Nanobody designs against a Psychrobacter phospholipid-binding protein

The starting design is a 121-residue nanobody (VHH) modelled against strands and neighbouring loops of a phospholipid-binding protein from Psychrobacter. Every structure and outcome here reflects a computer's prediction of the interface, and none is a laboratory result.

Target: MAKKVPEGQQCLNYNGKSPATPSMTVSNIPTGAESLVFVYNDVSNKRMQHGGHGIVEFALPEGATSAEVPRVFGHTYEVPVGIEMVAEYRNRKGEAGGAYKPPCSGGKNHLYTVDVQAWQGDSVLAETTVEMGRY

Starting design: QVQLVESGGGLVQAGGSLRLSCAASGFNVRDNTMRWYRQAPGKEREWVAAIIGDSGYTYYADSVKGRFTISRDNAKNTVYLQMNSLKPEDTAVYYCNVFVFDPGGRLYKYWGQGTQVTVSA

Computed backbone of the complex, before any changes:
């Protein structure tokens, strides 16, 4: 059974309740990583692949091998301490922007993922893709 | 080829102002989030300000809010940092930064070489 997006974590257009990115603890961070970049995707929608739901960067403390990453609330440009926007989410004409767009398919069972990249300078030291769920 | 060149740094007395420029080539500043960072001697590099590519939305670190303004001129492909009410604590090398997607969706990060700002008491 495929994982589902928790009720209330979908976009506000479909009755989300303070929707935000999933809580995430990232472990086994490669030595020398300076930040983590999170690329939020709807892989079932070609226009929303490669960060269509937003891209943020989290600054790592020097020497960190694990991190608890703050949740980023949907539908707002406000981001928590330690998080910076790399790209706002893609919008239809006339929609409000922000750092993170929660799942917004209208219940069409789209698959949502996040790519987690560990960066040092200009280099990606490691990358993994985590399934957020279907909605 | 992506290139970022900062300019406009210098020596200024506390309370003074400077305007930094970041001239960009190889991508359009309109389409990409442009960020300013700074690094003081013996400290980690810290984020200062950003301007979001599509929307032009701006946001700032608490330490500079109300004193610094980020802006852009898309026709000149240049981002600015207007720094007012400068304090000695603002002394640092200032860097601009961008993430750029290639056509295949791969993300690249670029930094400029920096410009020195020194604020005397």
């Amino acid at each position: 059974m495929a994982k589902k997006v928790p009720e209330g974590q979908q976009c506000l257009n479909y009755n989300g309740k303070s929707p935000a990115t999933p809580s995430m603890t990232v472990s086994n961070i490669p030595t020398g990583a300076e930040s983590l970049v999170f690329v939020y995707n709807d892989v079932s929608n070609k226009r929303m692949q490669h960060g269509g739901h937003g891209i943020v960067e989290f600054a790592l403390p020097e020497g960190a091998t694990s991190a608890e990453v703050p949740r980023v609330f949907g539908h707002t440009y406000e981001v928590p301490v330690g998080i910076e926007m790399v790209a706002e989410y893609r919008n239809r004409k006339g929609e409000a922007g922000g750092a993170y767009k929660p799942p917004c398919s209208g219940g069409k069972n789209h698959l949502y993922t996040v790519d987690v990249q560990a960066w040092q300078g200009d280099s990606v030291l490691a990358e993994t893709t985590v399934e957020m769920g279907r909605y | 080829q992506v290139q970022l060149v900062e300019s406009g740094g210098g020596l200024v007395q506390a309370g003074g102002s400077l305007r930094l420029s970041c001239a960009a080539s190889g991508f359009n500043v309109r389409d990409n989030t442009m960020r300013w960072y700074r690094q003081a001697p013996g400290k980690e590099r810290e984020w200062v300000a950003a301007i979001i590519g599509d929307s032009g939305y701006t946001y700032y670190a608490d330490s500079v809010k109300g004193r610094f303004t980020i802006s852009r001129d898309n026709a000149k492909n240049t981002v600015y940092l207007q720094m007012n009410s400068l304090k000695p604590e603002d002394t640092a090398v200032y860097y601009c930064n961008v993430f750029v997607f290639d056509p295949g969706g791969r993300l690249y990060k670029y930094w400029g070489q920096g410009t020195q700002v020194t604020v005397s008491a």

Numbering runs sequentially along each chain, without an antibody scheme. In CDR1, R35 forms salt bridges with target E57 and E84, and T33 hydrogen-bonds to the backbone of target V86. Framework Y37 and W47 also meet target E84. CDR2 lies along target Y77, M85 and E88. In CDR3, F99, F101 and L107 cover a largely nonpolar patch of target V37, I55, V86 and W119, while K109 pairs with target E57. Binder E44 and D54 sit near like charges, target E62 and E88 respectively. Each candidate is made from and compared with the working design, the best so far.

Candidate 1. Y57R/Y59F/G105L, applied to this binder, yields a looser predicted binder. In CDR2, R57 keeps tyrosine's contact with target Y77 but loses M85. F59 lies against both, yet has no hydroxyl to bond to the target M85 backbone. Binder S55 also loses hydrogen bonds. In CDR3, L105 rests on target H50, which glycine only grazed, but this apparently cannot offset the CDR2 losses.

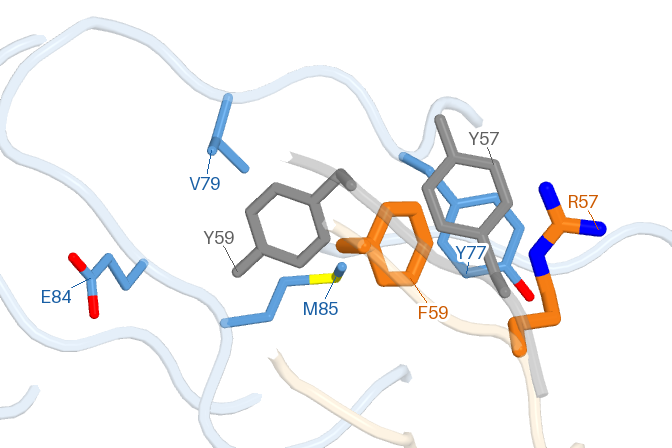
Y59F and Y57R near target Y77, V79, E84 and M85, with old side chains gray, new ones orange and target residues blue. In every panel, a dashed line is a polar contact in that particular model; the discussion ignores those that don't recur across predictions.

Candidate 2. T33L/R35Q/L107P, set against the working design, is predicted to bind far more weakly. No reliable pose emerges, so only the old contacts offer clues. Leucine cannot make T33's side-chain hydrogen bond to target V86, neutral glutamine cannot replace R35's salt bridges, and proline constrains CDR3 where L107 lay on target W119. Any of these could contribute.

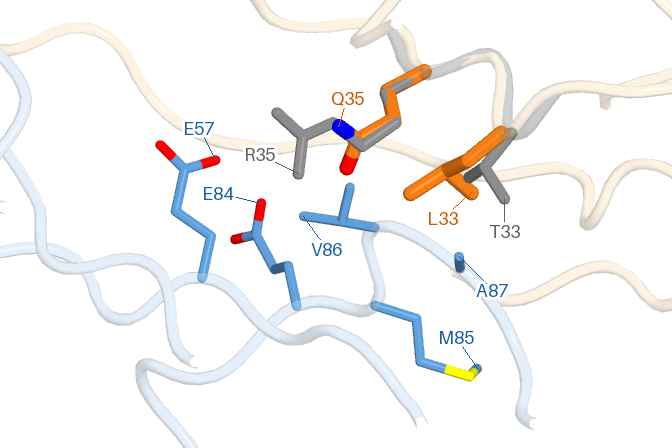
T33L and R35Q, laid onto the earlier design's pose, near target E57, E84, M85 and V86.

Candidate 3. With D54K/P103S/Y108R, predicted binding improves. In CDR2, D54 held a negative charge near target E88. K54 removes it and makes a backbone hydrogen bond to that glutamate, though no salt bridge appears. In CDR3, position 103 has no steady contact and 108 only brushes target W119, before and after. Binder Y59 shifts its hydrogen bond from the backbone of target M85 to that of Y77. Relief of charge repulsion is the likeliest explanation, although no swap is tested alone. All three enter the working design.

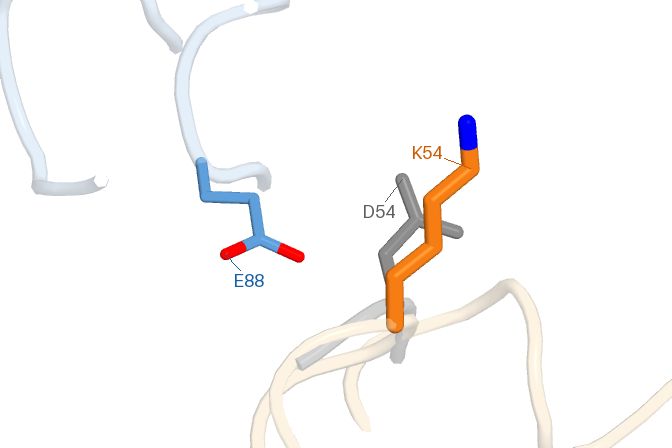
D54K beside target E88.

Candidate 4. Carrying S55N/F101Y, the binder is impaired in predicted binding. In CDR2, N55 retains serine's side-chain hydrogen bonds to target Y77 and E88 and packs against E88, but the backbone bond to E88 disappears. Y101 keeps phenylalanine's contacts with target H50 and I55 and adds a hydrogen bond to the H50 backbone. Binder Y59 leaves target Y77 and bonds to M85 again. Gains and losses are mixed, and the contacts do not single out a cause.

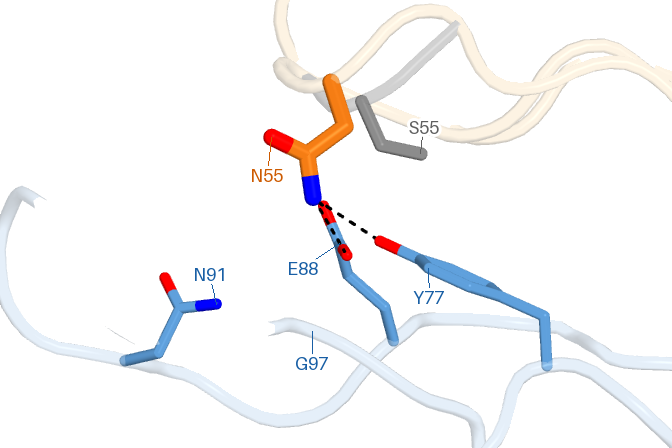
S55N near target Y77, E88, N91 and G97.

Candidate 5. R108T/K109Q yields a looser binder in the prediction. Position 108 still only grazes target W119. Q109 preserves lysine's packing on W119 and its hydrogen bond to the target G121 backbone, but loses the salt bridge to E57 and the contact with D122. Binder L107 also slides from target W119 to I55. Losing a positive charge between acidic target residues plausibly explains the drop.

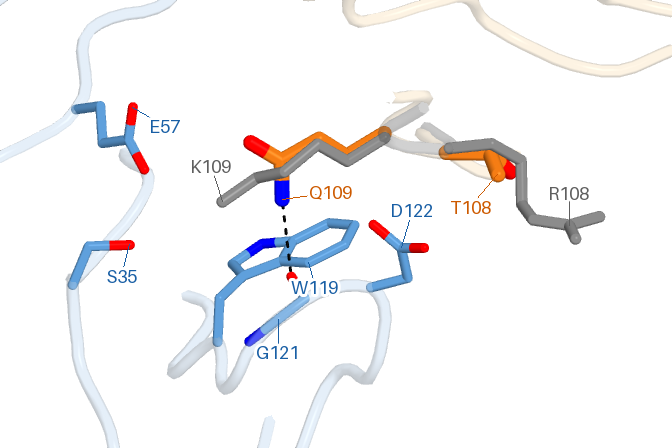
K109Q and R108T near target E57, W119, G121 and D122.

Candidate 6. The Y57F/Y59F variant, compared with the working design, is expected to bind more weakly. Each swap removes just a hydroxyl from CDR2, and the rings stay on target Y77. However, F59 loses the hydrogen bond to the Y77 backbone and the contact with target M85, and binder S55 no longer bonds to Y77. Binder W111 gains a hydrogen bond to target D122. The hydroxyls may help hold CDR2 in place, though their roles are not separated here.

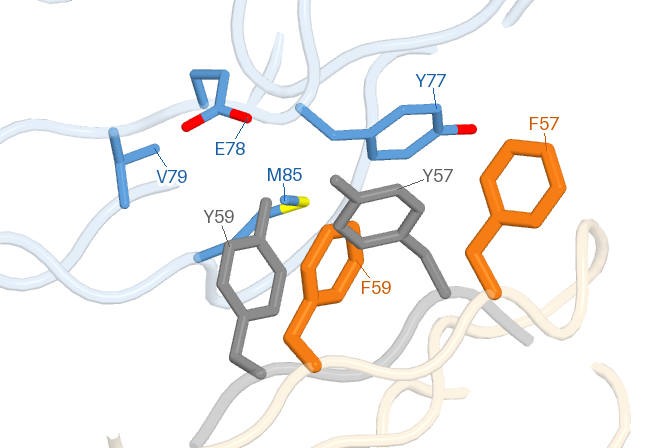
Y59F and Y57F near target Y77, E78, V79 and M85.

Candidate 7. With Y57W/K109D, predicted binding weakens sharply, and the model cannot place the binder with confidence. Aspartate puts a negative charge where K109 met target E57 and D122, so repulsion is a reasonable suspect. Tryptophan also adds bulk where Y57 rested on target Y77, and may share the blame.

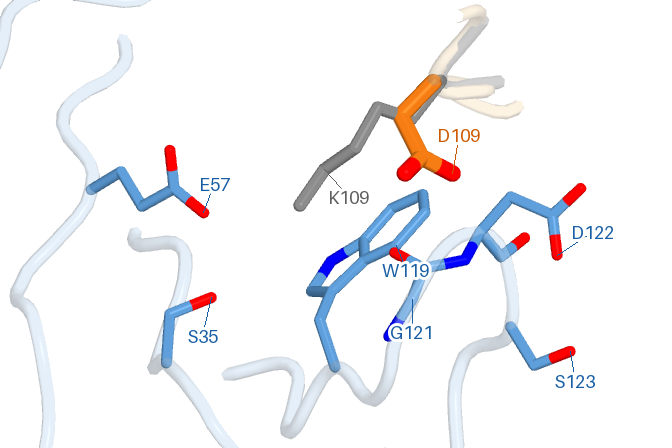
K109D, laid onto the earlier design's pose, near target E57, W119, G121 and D122.

Candidate 8. Carrying S55F/L107I, the binder is severely impaired in predicted binding and has no dependable pose. Phenylalanine replaces the small hydroxyl that bonded to target Y77 and E88 with a large nonpolar ring. Isoleucine keeps leucine's nonpolar character but branches nearer the backbone, which could alter its fit on target W119. The change at 55 is chemically more drastic, but the effects cannot be separated.

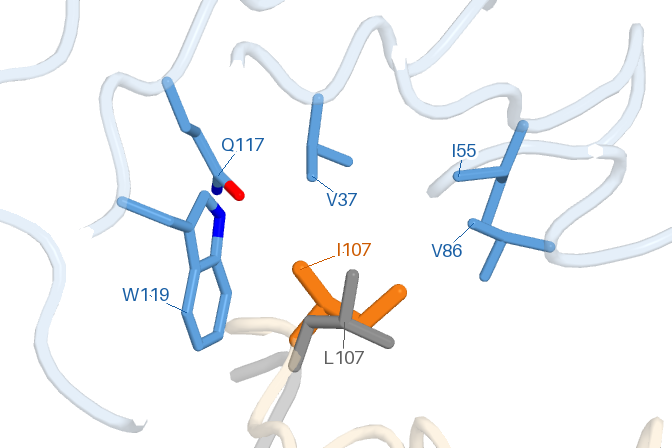
L107I near target V37, I55, V86, Q117 and W119.

Candidate 9. T33I/Y59L, applied to the working design, yields a roughly equivalent predicted binder. I33 trades threonine's hydrogen bond for packing along target M85, V86 and A87. L59 loses tyrosine's hydrogen bond and only skims target Y77 and M85. Elsewhere, binder W47 gains a hydrogen bond to target E84, while R35 loses its salt bridge there and S55 its bonds to target E88. New packing may balance the lost polar contacts. The working design stays as it is.

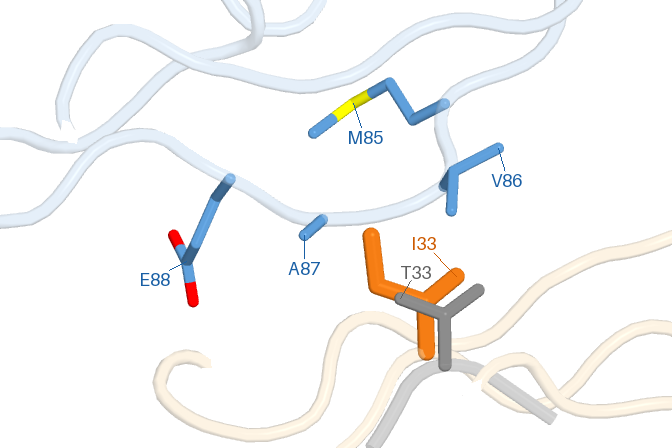
T33I beside target M85, V86, A87 and E88.

Candidate 10. G53H/F99Y, measured against the working design in the model, binds more weakly. In CDR2, H53 packs against target A87 and E88 and bonds to the E88 backbone, where glycine hardly reached. Y99 keeps phenylalanine's contacts with target V37, E57, V86 and W119 and adds a hydrogen bond to E57. Contacts are only gained, so they do not explain the result. Loop strain from replacing glycine, or the cost of burying a hydroxyl, is possible.

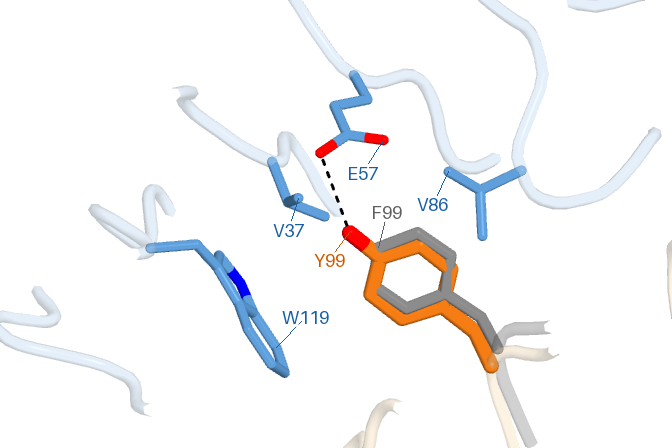
F99Y among target V37, E57, V86 and W119.

Candidate 11. With Y59I/K109W, computed binding falls steeply, leaving no trustworthy pose. Tryptophan is bulky and uncharged where K109 paired with target E57 and reached the G121 backbone. Isoleucine cannot supply Y59's hydrogen bond to target Y77. Since leucine at 59 was tolerated alongside T33I, suspicion leans toward position 109.

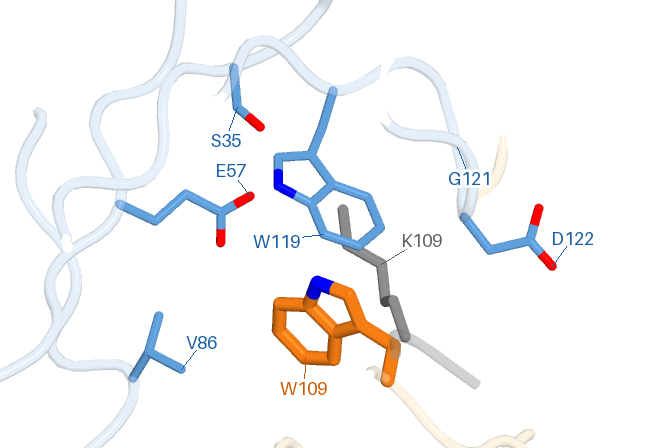
K109W near target E57, V86, W119, G121 and D122.

Candidate 12. Carrying R35M/I52E, the binder is greatly impaired in predicted binding, and its placement is uncertain. Methionine has much of arginine's length but no charge to pair with target E57 and E84. Glutamate brings a negative charge to where I52 packed against target M85 and E88. Both swaps seem poorly matched to this acidic surface.

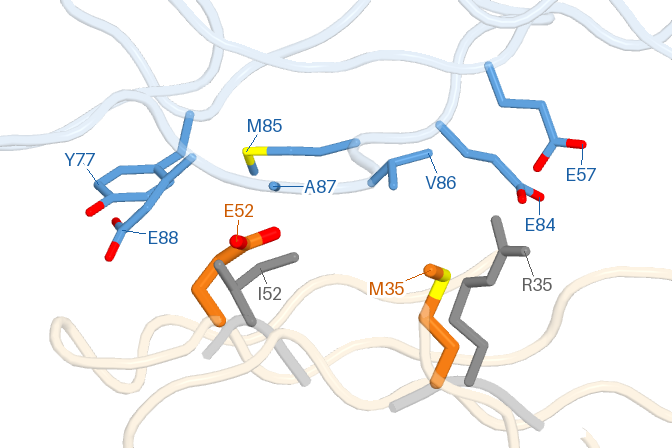
I52E and R35M near target E57, E84, M85 and E88.

Candidate 13. R35I/F99L/R108S yields a much looser predicted binder, this time with a pose to inspect. I35 forfeits the salt bridges and scarcely reaches target E84 and M85. L99 retains only target V86 from the pocket that phenylalanine filled, while position 108 remains marginal. Binder L107 loses target W119, and K109 loses its bond to target G121. Shortening the side chains at 35 and 99 appears to hollow out the centre of the interface.

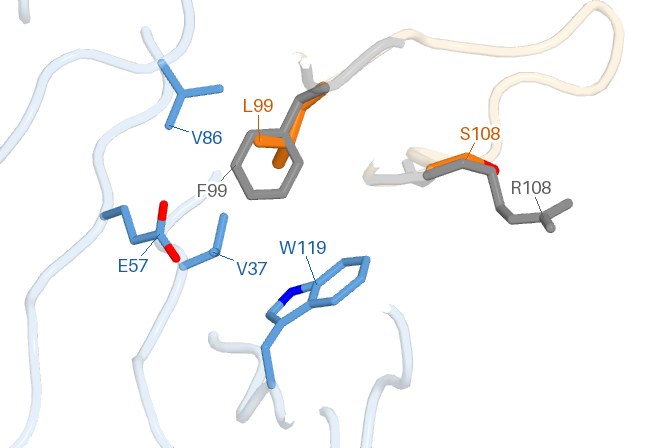
F99L and R108S near target V37, E57, V86 and W119.

Candidate 14. Next to the working design, the S55T/Y59G variant is predicted to bind more weakly. T55 keeps serine's hydrogen bonds to target Y77 and E88 and adds packing on E88. G59 has no side chain, and tyrosine's contacts with target Y77 and M85 vanish. The emptied position 59 is the more probable cause.

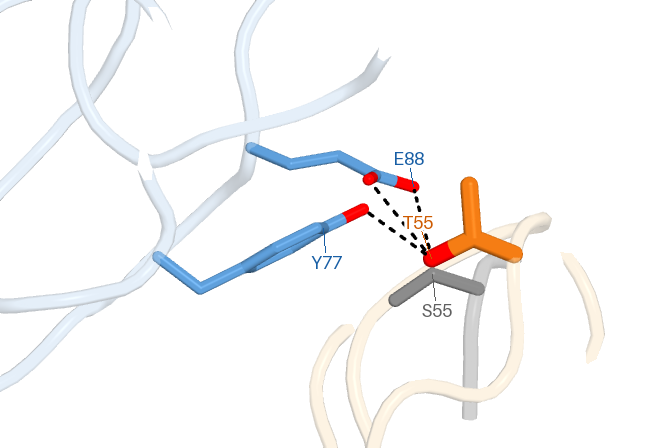
S55T beside target Y77 and E88.

Candidate 15. With T33Q/L107Y, expected binding weakens greatly, and no convincing pose remains. Glutamine is longer than the threonine that bonded to the target V86 backbone, and tyrosine is larger than the leucine on target W119. Crowding at either site is conceivable, but there are no new contacts to confirm it.

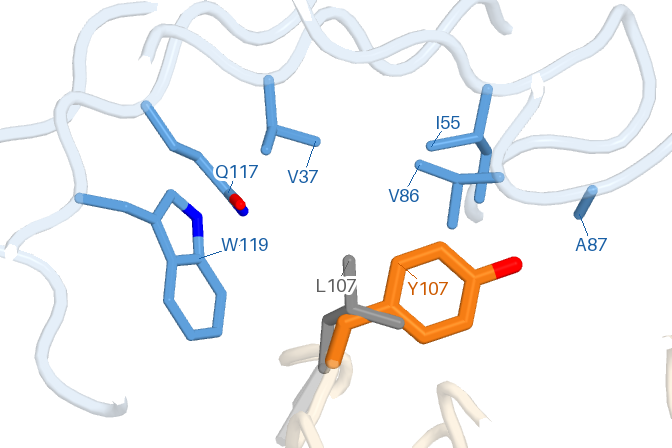
L107Y near target V37, I55, V86, Q117 and W119.

Candidate 16. Carrying Y57L/F99M, the binder is impaired in modelled binding. L57 stays on target Y77, as tyrosine did. M99 keeps target V86 and W119 but loses V37 and E57, suggesting that a flexible chain fills this pocket less well than a ring. Binder Y37 and S55 also lose hydrogen bonds to target E84 and Y77, respectively. Binder R35 gains one to the target M85 backbone, and E44 moves away from target E62.

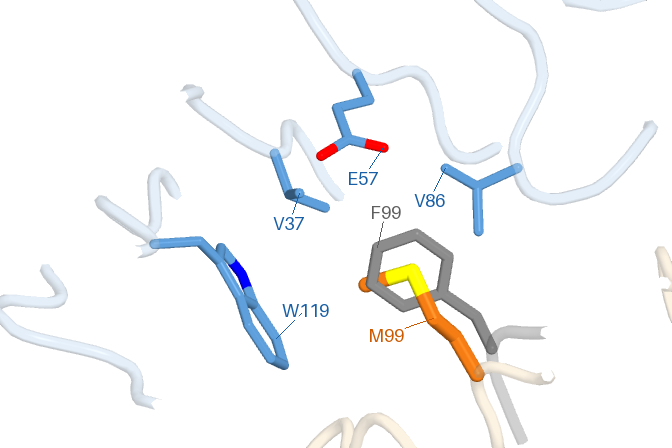
F99M among target V37, E57, V86 and W119.

Candidate 17. I52M/R106T, applied to this binder, yields a tighter predicted binder. M52 keeps isoleucine's packing on target M85 and E88 and extends to Y77. In CDR3, neither residue at 106 makes steady contact. Binder Y59 moves from target Y77 to bond with the M85 backbone, and W111 gains a hydrogen bond to target D122. Methionine's reach may suit this site, though an indirect effect of T106 cannot be excluded. Both swaps join the working design.

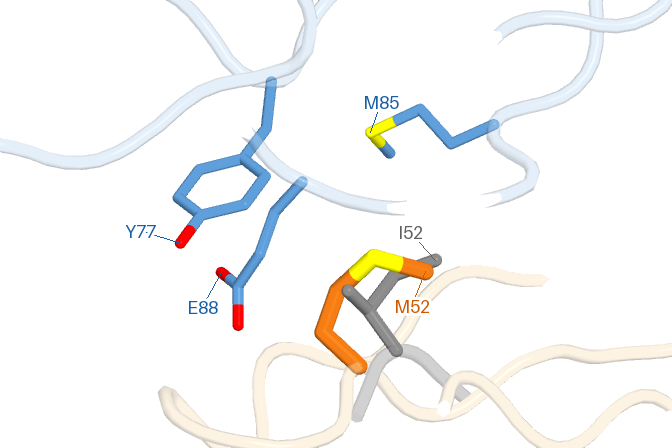
I52M near target Y77, M85 and E88.

Candidate 18. The N28P/F101L variant, compared with the updated working design, is predicted to bind more tightly. Position 28 in CDR1 has no steady contact before or after. L101 stays on target H50 but gives up I55, which binder L107 now covers. The smaller side chain may let CDR3 settle, or proline may stiffen CDR1; the contacts do not decide between them. Both swaps are kept.

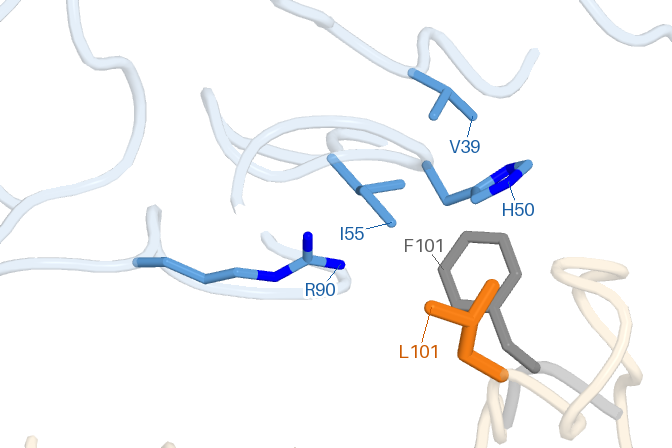
F101L near target V39, H50, I55 and R90.

Candidate 18 is the best design overall, combining N28P/I52M/D54K/F101L/P103S/R106T/Y108R. It has a confidently modelled interface and is predicted to bind far better than the start.

Final design: QVQLVESGGGLVQAGGSLRLSCAASGFPVRDNTMRWYRQAPGKEREWVAAIMGKSGYTYYADSVKGRFTISRDNAKNTVYLQMNSLKPEDTAVYYCNVFVLDSGGTLRKYWGQGTQVTVSA

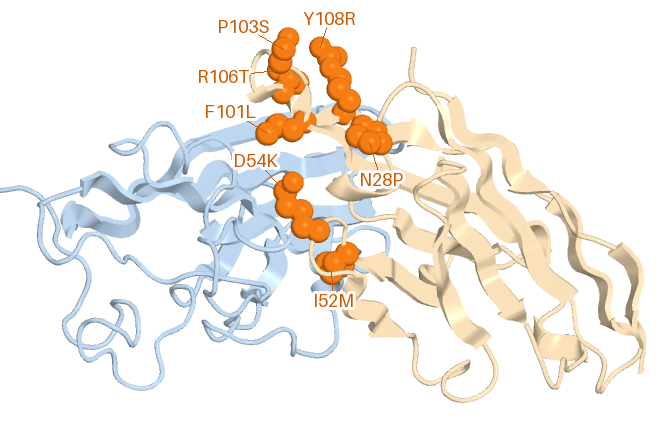
The whole final complex, with the target pale blue, the binder pale orange and side chains that differ from the start as orange spheres.

The predictions favor a binder that meets this target's acidic residues with positive charge and covers its nonpolar patch with well-fitted side chains. Because swaps were made in groups, preferences at single positions remain inferences. Binder R35 pairs with target E57 and E84, supported by Y37 and W47 at E84, while K109 pairs with target E57 and lies on W119. Every candidate replacing either charge fares worse. The nonpolar patch favors phenylalanine at binder 99, against target V37, V86 and W119, and leucine at 107, against target I55 and W119. Leucine at 101 suffices for target H50.

Around target Y77, M85 and E88, the predictions favor methionine at binder 52, lysine over aspartate at 54, a small hydroxyl at 55, and tyrosines at 57 and 59. Threonine suits 33, although isoleucine there with leucine at 59 does about as well. They disfavor acidic side chains at 52, 54 and 109, smaller side chains at 99, a large ring at 55 or 107, and glycine at 59. Extra hydrogen bonds alone do not ensure better predicted binding, as the candidates with tyrosine at 99 or 101 show.